The target is a SUF system NifU family Fe-S cluster assembly protein from Archaea, or possibly one domain of it.

Target sequence: MDLELYQENVMDHYKNPRGKKVMENATFSYTENNPLCGDEVTFYVRLDGDIIEEITFTGHGCAISLASASLLIEYLKGKEVDAIKEVTDDKIKALLGVPISHTRIKCALLSQKTVQKGLEEYNDTHN

Starting minibinder sequence: HEPLRRYLAEALRRVRAGEMSRAEARREYRIVHPIAWSWMQYSDDHEIRSLAVDTLLANRAAL

Structure prediction before any mutation:
Amino acid sequence: MDLELYQENVMDHYKNPRGKKVMENATFSYTENNPLCGDEVTFYVRLDGDIIEEITFTGHGCAISLASASLLIEYLKGKEVDAIKEVTDDKIKALLGVPISHTRIKCALLSQKTVQKGLEEYNDTHN
Amino acid sequence: HEPLRRYLAEALRRVRAGEMSRAEARREYRIVHPIAWSWMQYSDDHEIRSLAVDTLLANRAAL
């Protein structure tokens, strides 16, 4: 895929984020901050058995963090809940499809960290 | 950079109003793409950043 098309896709996810809304019947939710750039995201996940039935987010931040959240939601929706644990830094970089500078890498990874901590907390309170 | 802001705003207005030919939209897309990408990442001005990306995506949709 052309780098220009990956850049366009990132810009589209920034301006037209998928699943940006509060979810009232979430199985779990979690909020994480990036104090370096002031980003904050909250993820909401509803499970049906072991399947991610719905996943949404709210928050504010730099364009890369918002685009990353949107891409991650698109990737995870409908997958088994264990897919959350399996998301790697390389997966996030692959979803973005563009080089991410050292100063922006924490912005790119915030959503992964948020949803993974949320699942970890949920599992800890449910055995 | 007021001249850039005026340029982007007028380009966006024209494409949303259906006042751009396909050839004009292609030219605008090529001009705006590097601007939008750079400003999305590095501009502290949320309004210009948003305007640049909106202009790019609107012209893309016209192609």
């Amino acid at each position: 895929m052309d780098l220009e098309l990956y850049q366009e896709n990132v810009m589209d996810h920034y301006k037209n984020p998928r699943g940006k809304k509060v979810m009232e019947n979430a199985t779990f939710s979690y909020t994480e901050n990036n104090p370096l750039c002031g980003d904050e995201v909250t993820f909401y996940v509803r499970l049906d058995g072991d399947i991610i039935e719905e996943i949404t987010f709210t928050g504010h931040g730099c364009a890369i963090s918002l685009a990353s959240a949107s891409l991650l939601i698109e990737y995870l929706k409908g997958k088994e809940v264990d897919a959350i644990k399996e998301v790697t830094d390389d997966k996030i970089k692959a979803l973005l499809g563009v080089p991410i500078s050292h100063t922006r890498i924490k912005c790119a990874l915030l959503s992964q960290k948020t949803v993974q901590k949320g699942l970890e907390e949920y599992n800890d309170t449910h055995n | 950079h007021e001249p850039l802001r005026r340029y982007l705003a007028e380009a966006l207005r024209r494409v949303r109003a259906g006042e751009m030919s396909r050839a004009e939209a292609r030219r605008e897309y090529r001009i705006v793409h590097p601007i939008a990408w750079s400003w999305m990442q590095y501009s502290d001005d949320h309004e210009i950043r948003s305007l640049a990306v909106d202009t790019l995506l609107a012209n893309r949709a016209a192609l």

All structures and outcomes here are computed predictions, and no binding was measured.

## Mutant 1: H33F, A36K

In the first parent, the starting binder, His33 on helix 2 packs against the target's Glu4 and hydrogen-bonds to its Gln7, while Ala36 just grazes its Met11. The mutant ranks worse and cannot be placed reliably on the target. Phenylalanine cannot keep the hydrogen bond, and lysine may be too long for the space beside Met11.

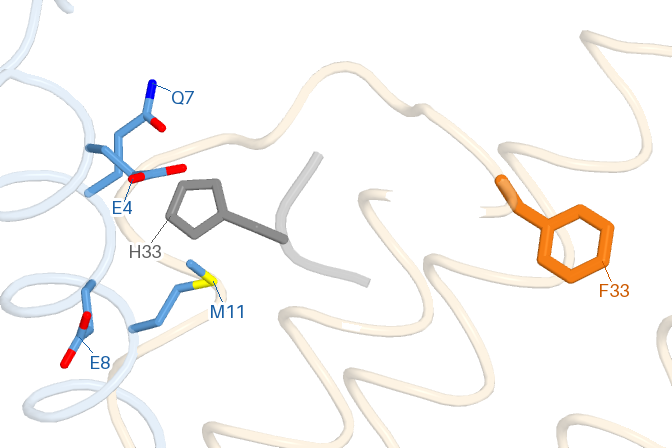
H33F overlaid on the parent's pose near target Glu4, Gln7 and Glu8, with the old side chain gray, the new one orange and target residues blue. Here and below, any dashes link polar atoms that lie close in one sampled model; the description keeps to bonds found in a majority of the models.

## Mutant 2: A36D, D54N

Binder Ala36 sits near target Met11, and Asp54 on helix 3 forms a salt bridge with target Lys15. These replacements rank worse, leaving the pose uncertain. Removing a charge pair could be costly, as could putting a carboxylate beside methionine.

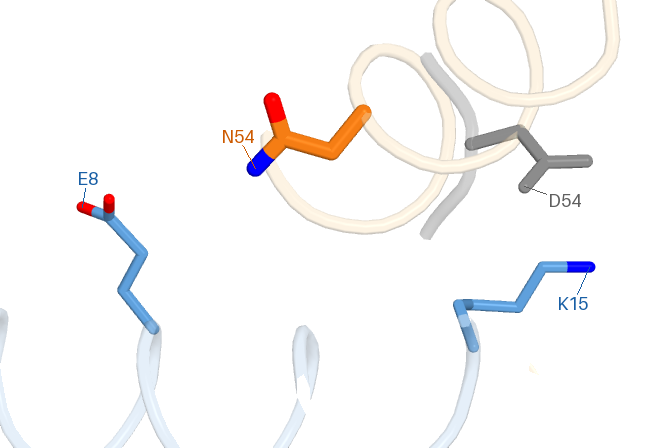
D54N overlaid on the parent's pose near target Glu8 and Lys15.

## Mutant 3: A36S, S50K, D54E

Binder Ser50 and Asp54 both engage the target's Lys15, by a hydrogen bond and a salt bridge respectively, and Ala36 borders its Met11. The result ranks worse, with no dependable pose. Glutamate preserves the negative charge, but the new lysine may repel Lys15.

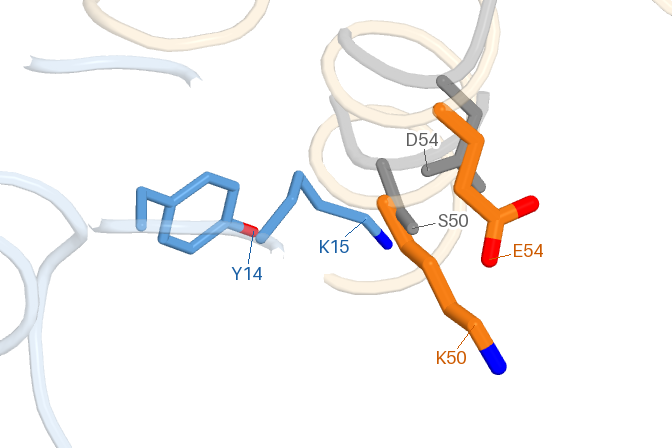
S50K and D54E overlaid on the parent's pose near target Tyr14 and Lys15.

## Mutant 4: Y29D, H33N, R60Y

Binder Tyr29 hydrogen-bonds to the target's Glu8, Arg60 forms a salt bridge with it, and His33 meets its Glu4 and Gln7. The mutant ranks worse, and its placement is unresolved. Losing a positive charge and adding a negative one probably suits this acidic patch poorly.

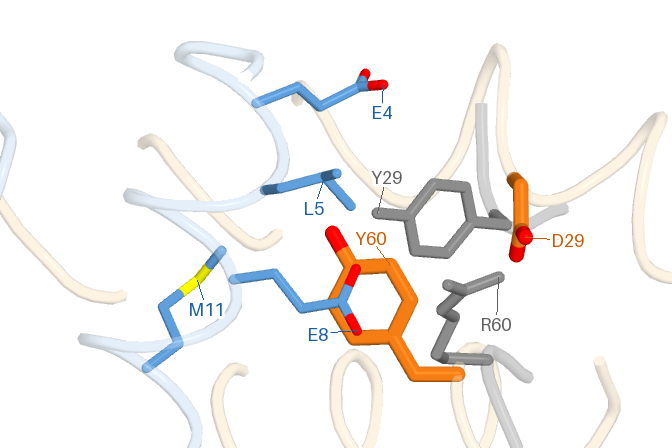
R60Y and Y29D overlaid on the parent's pose near target Glu4 and Glu8.

## Mutant 5: A36V, D54E, L57E

Binder Leu57 rests against the target's Asp12 and Lys15, Asp54 pairs with that lysine, and Ala36 brushes Met11. This combination ranks worse and yields no trustworthy complex. A glutamate at 57 may be repelled by Asp12, though the other replacements could contribute.

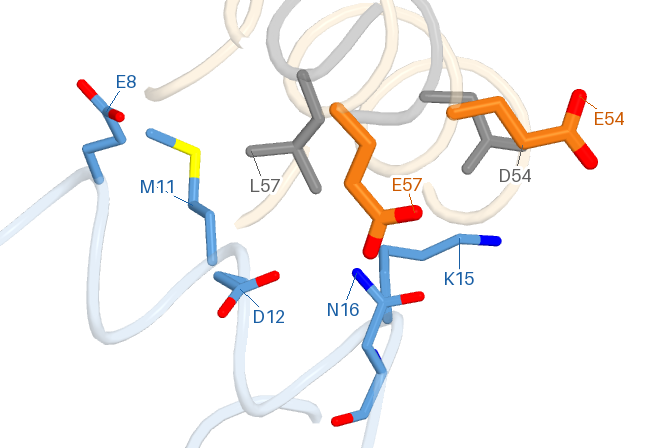
L57E and D54E overlaid on the parent's pose near target Asp12 and Lys15.

## Mutant 6: M40F, S50N, V53T

Binder Met40 packs against the target's Met11, Tyr14 and Ala63, Val53 against its Met11, Tyr14 and Lys15, and Ser50 hydrogen-bonds to Lys15. The mutant ranks about level with the parent, which is retained.

Phe40 additionally reaches target Val10 and Ile64, and binder Arg49 now touches Ala63. Asn50 shifts its hydrogen bond to Tyr14, while Thr53 loses touch with that ring. Gains and losses may cancel.

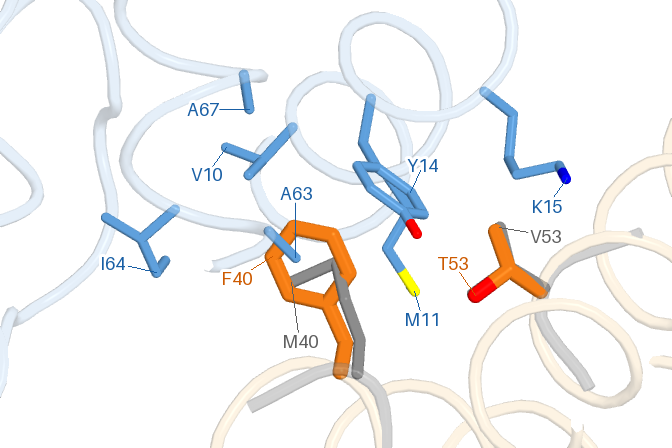
M40F and V53T near target Val10, Met11, Tyr14 and Ile64.

## Mutant 7: Y29S, H33D, W37L

Binder Trp37 covers the target's Gln7, Val10, Met11 and Val98, while Tyr29 and His33 hydrogen-bond to its Glu8 and Gln7. Shrinking all three ranks worse, and the pose becomes doubtful. Leucine probably cannot cover the same surface, and aspartate brings negative charge toward the target's glutamates.

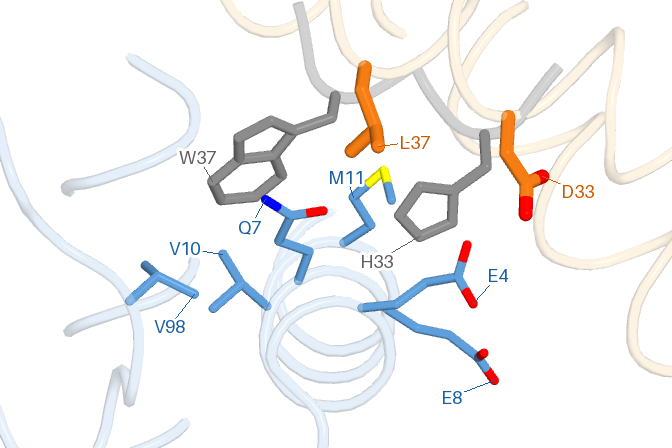
W37L and H33D overlaid on the parent's pose near target Gln7, Val10, Met11 and Val98.

## Mutant 8: Y29H, R60W

Binder Tyr29 and Arg60 share the target's Glu8, through a hydrogen bond and a salt bridge. The pair of replacements ranks worse, without a convincing pose. Tryptophan offers no countercharge, and histidine may be too short to stand in for tyrosine.

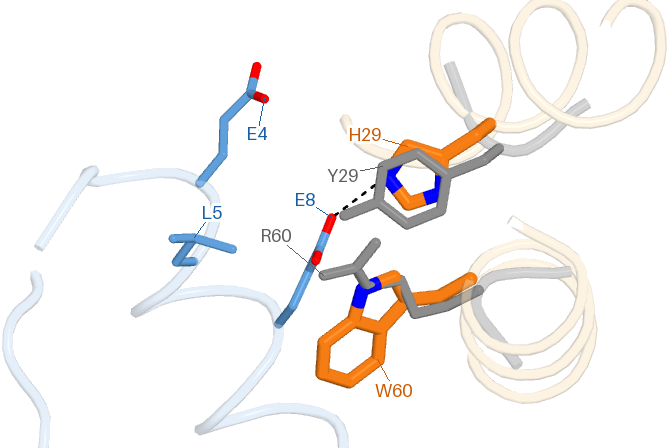
R60W and Y29H near target Glu4, Leu5 and Glu8.

## Mutant 9: A36S, S50D, L56N

Binder Leu56 packs against target Met11, Ala36 lies at that residue's edge, and Ser50 hydrogen-bonds to target Lys15. The mutant ranks worse and has no settled placement. Aspartate could in principle pair with Lys15, so the more polar surroundings of Met11 are a plausible cause.

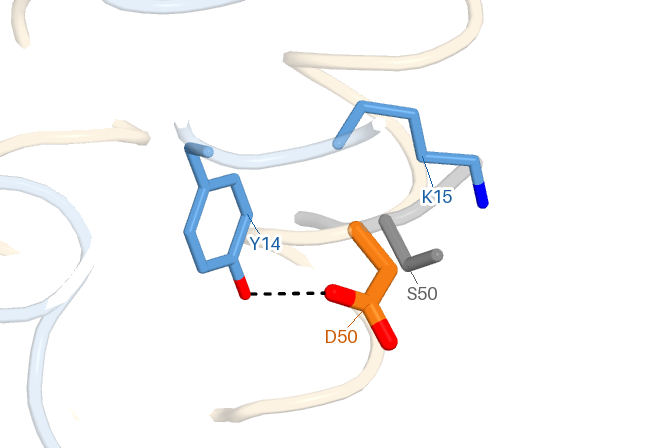
S50D near target Tyr14 and Lys15.

## Mutant 10: H33F, V53Y

Binder Val53 nestles among the target's Met11, Tyr14 and Lys15, and His33 contacts its Glu4 and Gln7. With aromatic replacements at both sites, the design ranks worse and its pose is unreliable. Tyrosine may overfill the valine's space, but H33F also appeared in mutant 1 and could be responsible.

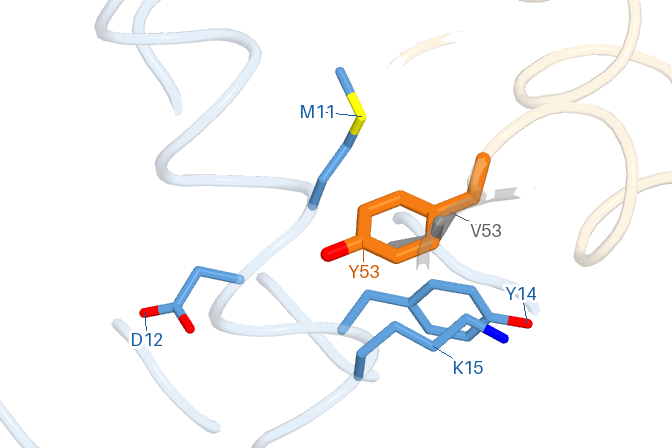
V53Y near target Met11, Tyr14 and Lys15.

## Mutant 11: D54Y, L57H

Binder Asp54 pairs with the target's Lys15, and Leu57 packs against its Asp12 and Lys15. The mutant ranks worse, with no clear binding position. Tyrosine gives up the salt bridge, and histidine may provide poorer nonpolar packing than leucine.

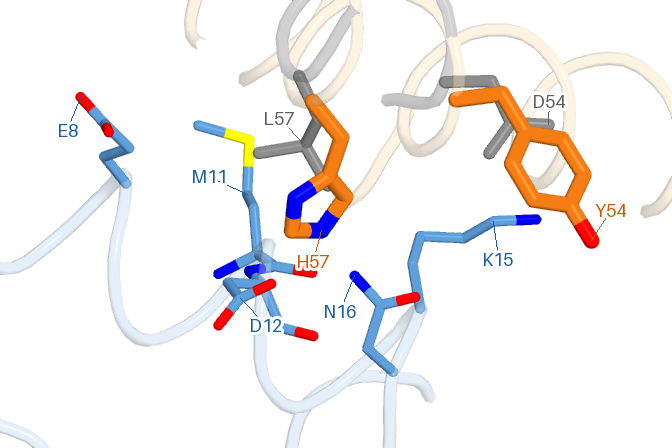
L57H and D54Y overlaid on the parent's pose near target Asp12 and Lys15.

## Mutant 12: Y29L, Q41K

Binder Tyr29 hydrogen-bonds to target Glu8, and Gln41 on helix 2 makes a backbone hydrogen bond with target Arg104. This mutant ranks worse and cannot be positioned with confidence. Leucine lacks the hydroxyl, and lysine may be repelled by the arginine.

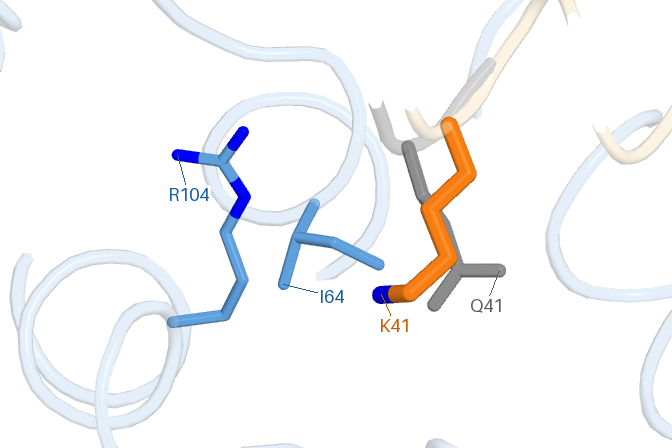
Q41K overlaid on the parent's pose near target Ile64 and Arg104.

## Mutant 13: Q41D, L57F

Binder Gln41 has its backbone hydrogen bond with the target's Arg104, and Leu57 lies against its Asp12 and Lys15. The mutant ranks far better and becomes the parent.

Asp41 hydrogen-bonds to target Ser101, and Phe57 spreads across Glu8, Met11 and Asp12. Binder His33 and Arg49 also gain packing against target Glu8 and Ala63, respectively. The ring may cover Met11 more fully, and an acid may suit the neighborhood of Arg104, but their contributions cannot be separated.

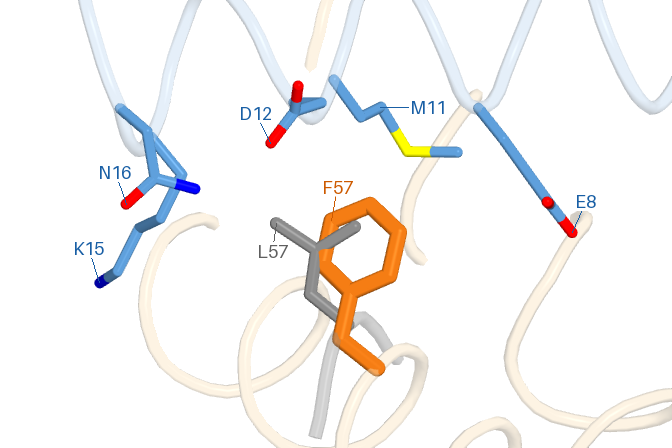
L57F near target Glu8, Met11 and Asp12.

## Mutant 14: D41Q, R60K

In the new parent, Asp41 hydrogen-bonds to target Ser101, and Arg60 forms a salt bridge with target Glu8. The mutant ranks far worse.

Lys60 keeps the bridge, while Gln41 trades Ser101 for packing against Ile64 and a backbone hydrogen bond with Arg104. Binder Arg49 loses target Ala63, and Val53 loses Tyr14. Since the charge pair survives, the likelier cause is the replacement at 41 in this particular background.

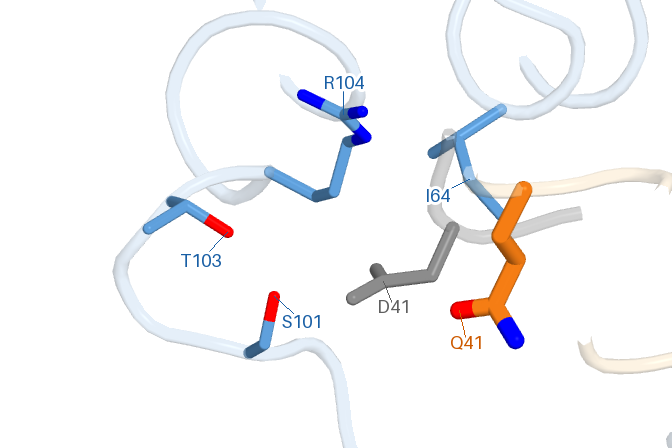
D41Q near target Ile64, Ser101 and Arg104.

## Mutant 15: H33V, D41Q

Binder His33 packs against the target's Glu4, Gln7 and Glu8 and hydrogen-bonds to the Glu4 backbone, while Asp41 bonds to Ser101. Replacing both ranks far worse and leaves the complex ill-defined. Valine's side chain cannot hydrogen-bond, which may compound the loss of the aspartate.

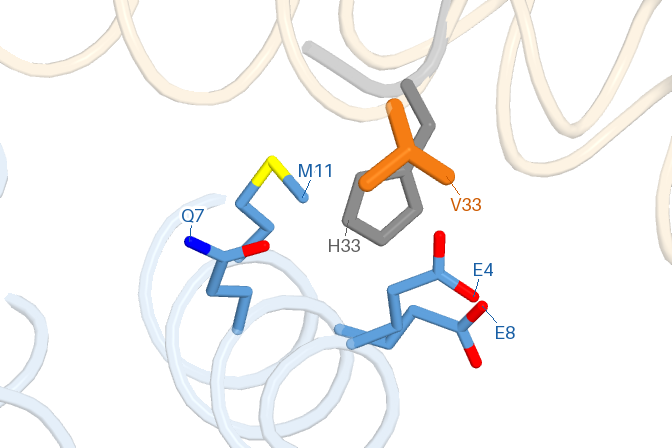
H33V near target Glu4, Gln7 and Glu8.

## Mutant 16: V53I, R60K

Binder Val53 contacts the target's Met11, Tyr14 and Lys15, and Arg60 pairs with its Glu8. The mutant ranks better, and both replacements pass into the next parent.

Ile53 and Lys60 keep the same partners. Elsewhere, binder His33 gains a hydrogen bond to target Glu8, Ala36 packs against Met11, and Asp41 forms a salt bridge with Arg104. Isoleucine's extra carbon may improve the fit, although its effect is not isolated. Lysine at 60 is evidently compatible with a good ranking.

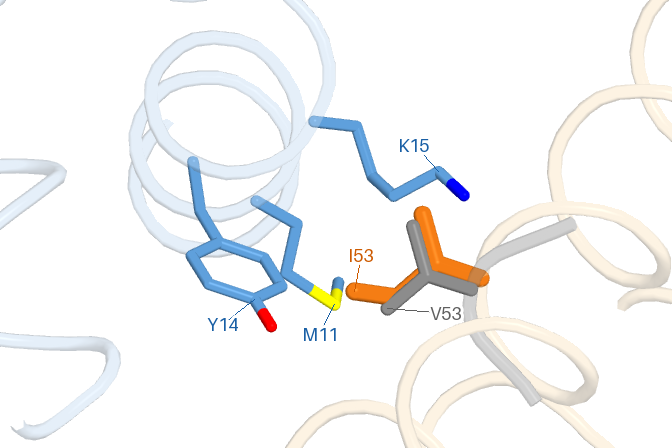
V53I near target Met11, Tyr14 and Lys15.

## Mutant 17: D41Q, R49I

Binder Asp41 now holds target Arg104 by a salt bridge and a backbone hydrogen bond. Arg49 on helix 3 hydrogen-bonds to target Tyr14 and packs against it and Ala63. The mutant ranks far worse, with no credible pose. The salt bridge and the bond to Tyr14 cannot survive, and this background may depend on them.

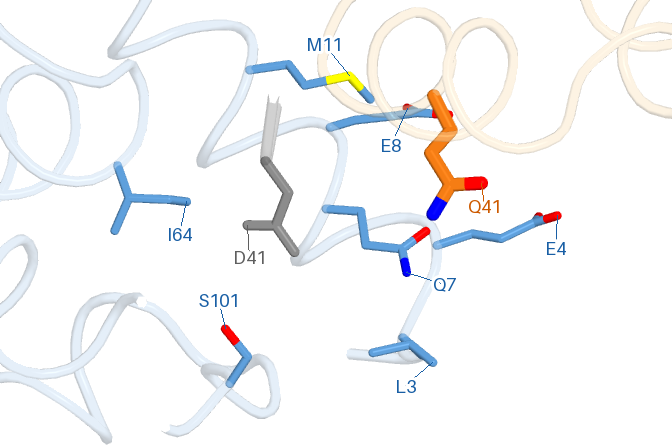
D41Q overlaid on the parent's pose, with target residues including Ile64 and Ser101.

## Mutant 18: R49I, I53V

Binder Arg49 contacts the target's Tyr14 and Ala63, and Ile53 its Met11, Tyr14 and Lys15. These replacements rank far worse, and the placement is again uncertain. Shortening two side chains beside Tyr14 may leave its ring poorly supported.

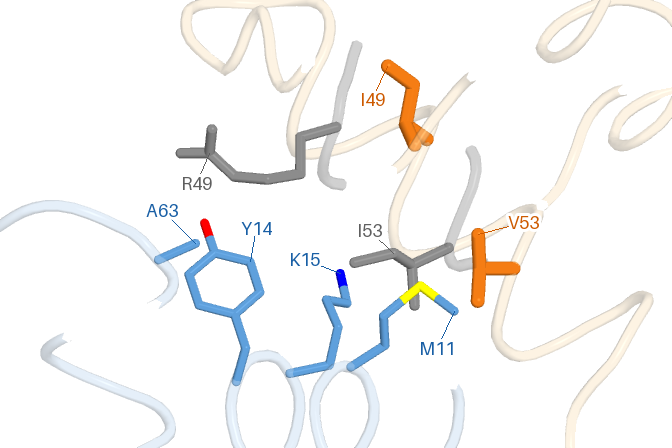
I53V and R49I overlaid on the parent's pose near target Met11, Tyr14 and Ala63.

## Mutant 19: D41Q, R49I, N59L

Binder Asp41 pairs with target Arg104, Arg49 engages target Tyr14 and Ala63, and Asn59 on helix 3 has no lasting contact with the target. The mutant ranks better, and all three replacements are kept.

Gln41 retains the backbone hydrogen bond, and Ile49 packs against Tyr14. Other binder residues take over the lost roles: Asp44 forms a salt bridge with Arg104, and His46 hydrogen-bonds to Tyr14. Trp37 also reaches target Ile100, although Tyr29 loses its packing against Glu8 and His33 its bond to the Glu4 backbone.

Only N59L separates this design from mutant 17, so it accounts for the reversal. Contacts at 59 do not explain why, since Leu59 also has no steady target partner. Leucine favors helices more than asparagine does and may stabilize the binder's fold.

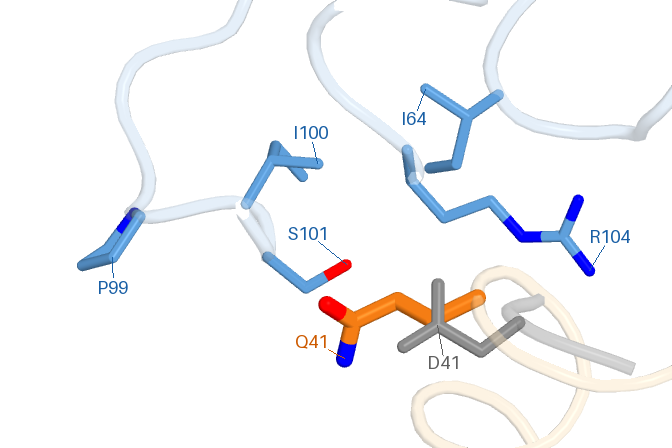
D41Q near target Ile100, Ser101 and Arg104.

## What the target wants

Mutant 19 is the best design overall, ranking far better than the start with a confidently predicted interface. It carries R49I, V53I, L57F, N59L and R60K, with position 41 back to glutamine.

Final sequence: HEPLRRYLAEALRRVRAGEMSRAEARREYRIVHPIAWSWMQYSDDHEIISLAIDTLFALKAAL

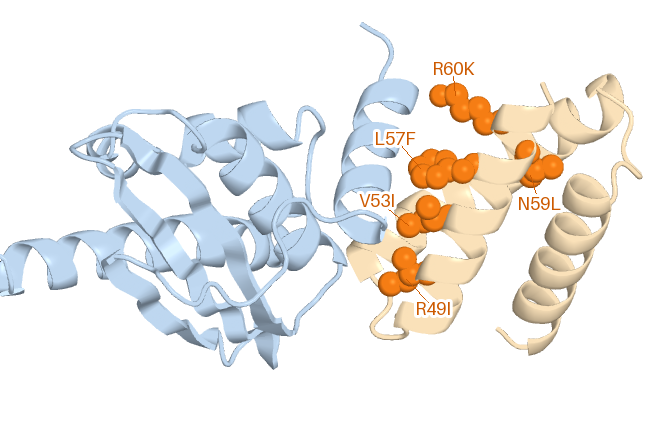
The final complex, with the target pale blue, the binder pale orange and side chains that differ from the start as orange spheres.

The predictions favor a nonpolar center around the target's Val10, Met11 and Tyr14. The binder supplies it with Trp37 and Met40, a small Ala36, aliphatic Ile53 and Leu56, and aromatic Phe57. Ile49 adds to it in the design that also carries Leu59.

Around that center, they favor complementary polar groups. Target Glu8 takes a positive residue at binder position 60 and hydrogen bonds from Tyr29 and His33. Target Lys15 takes Asp54 and Ser50. Target Arg104 pairs with an aspartate at 41 or 44, and target Tyr14 with a hydrogen-bonding partner such as Arg49 or His46.

The patterns to avoid are like charges facing these residues, polar replacements at 36 and 56, a smaller residue at 37 and a bulky ring at 53. Each occurs alongside other replacements, so these cautions are inferences. Background matters too: the same interface replacements can rank far worse or better depending on a residue with no steady target contact.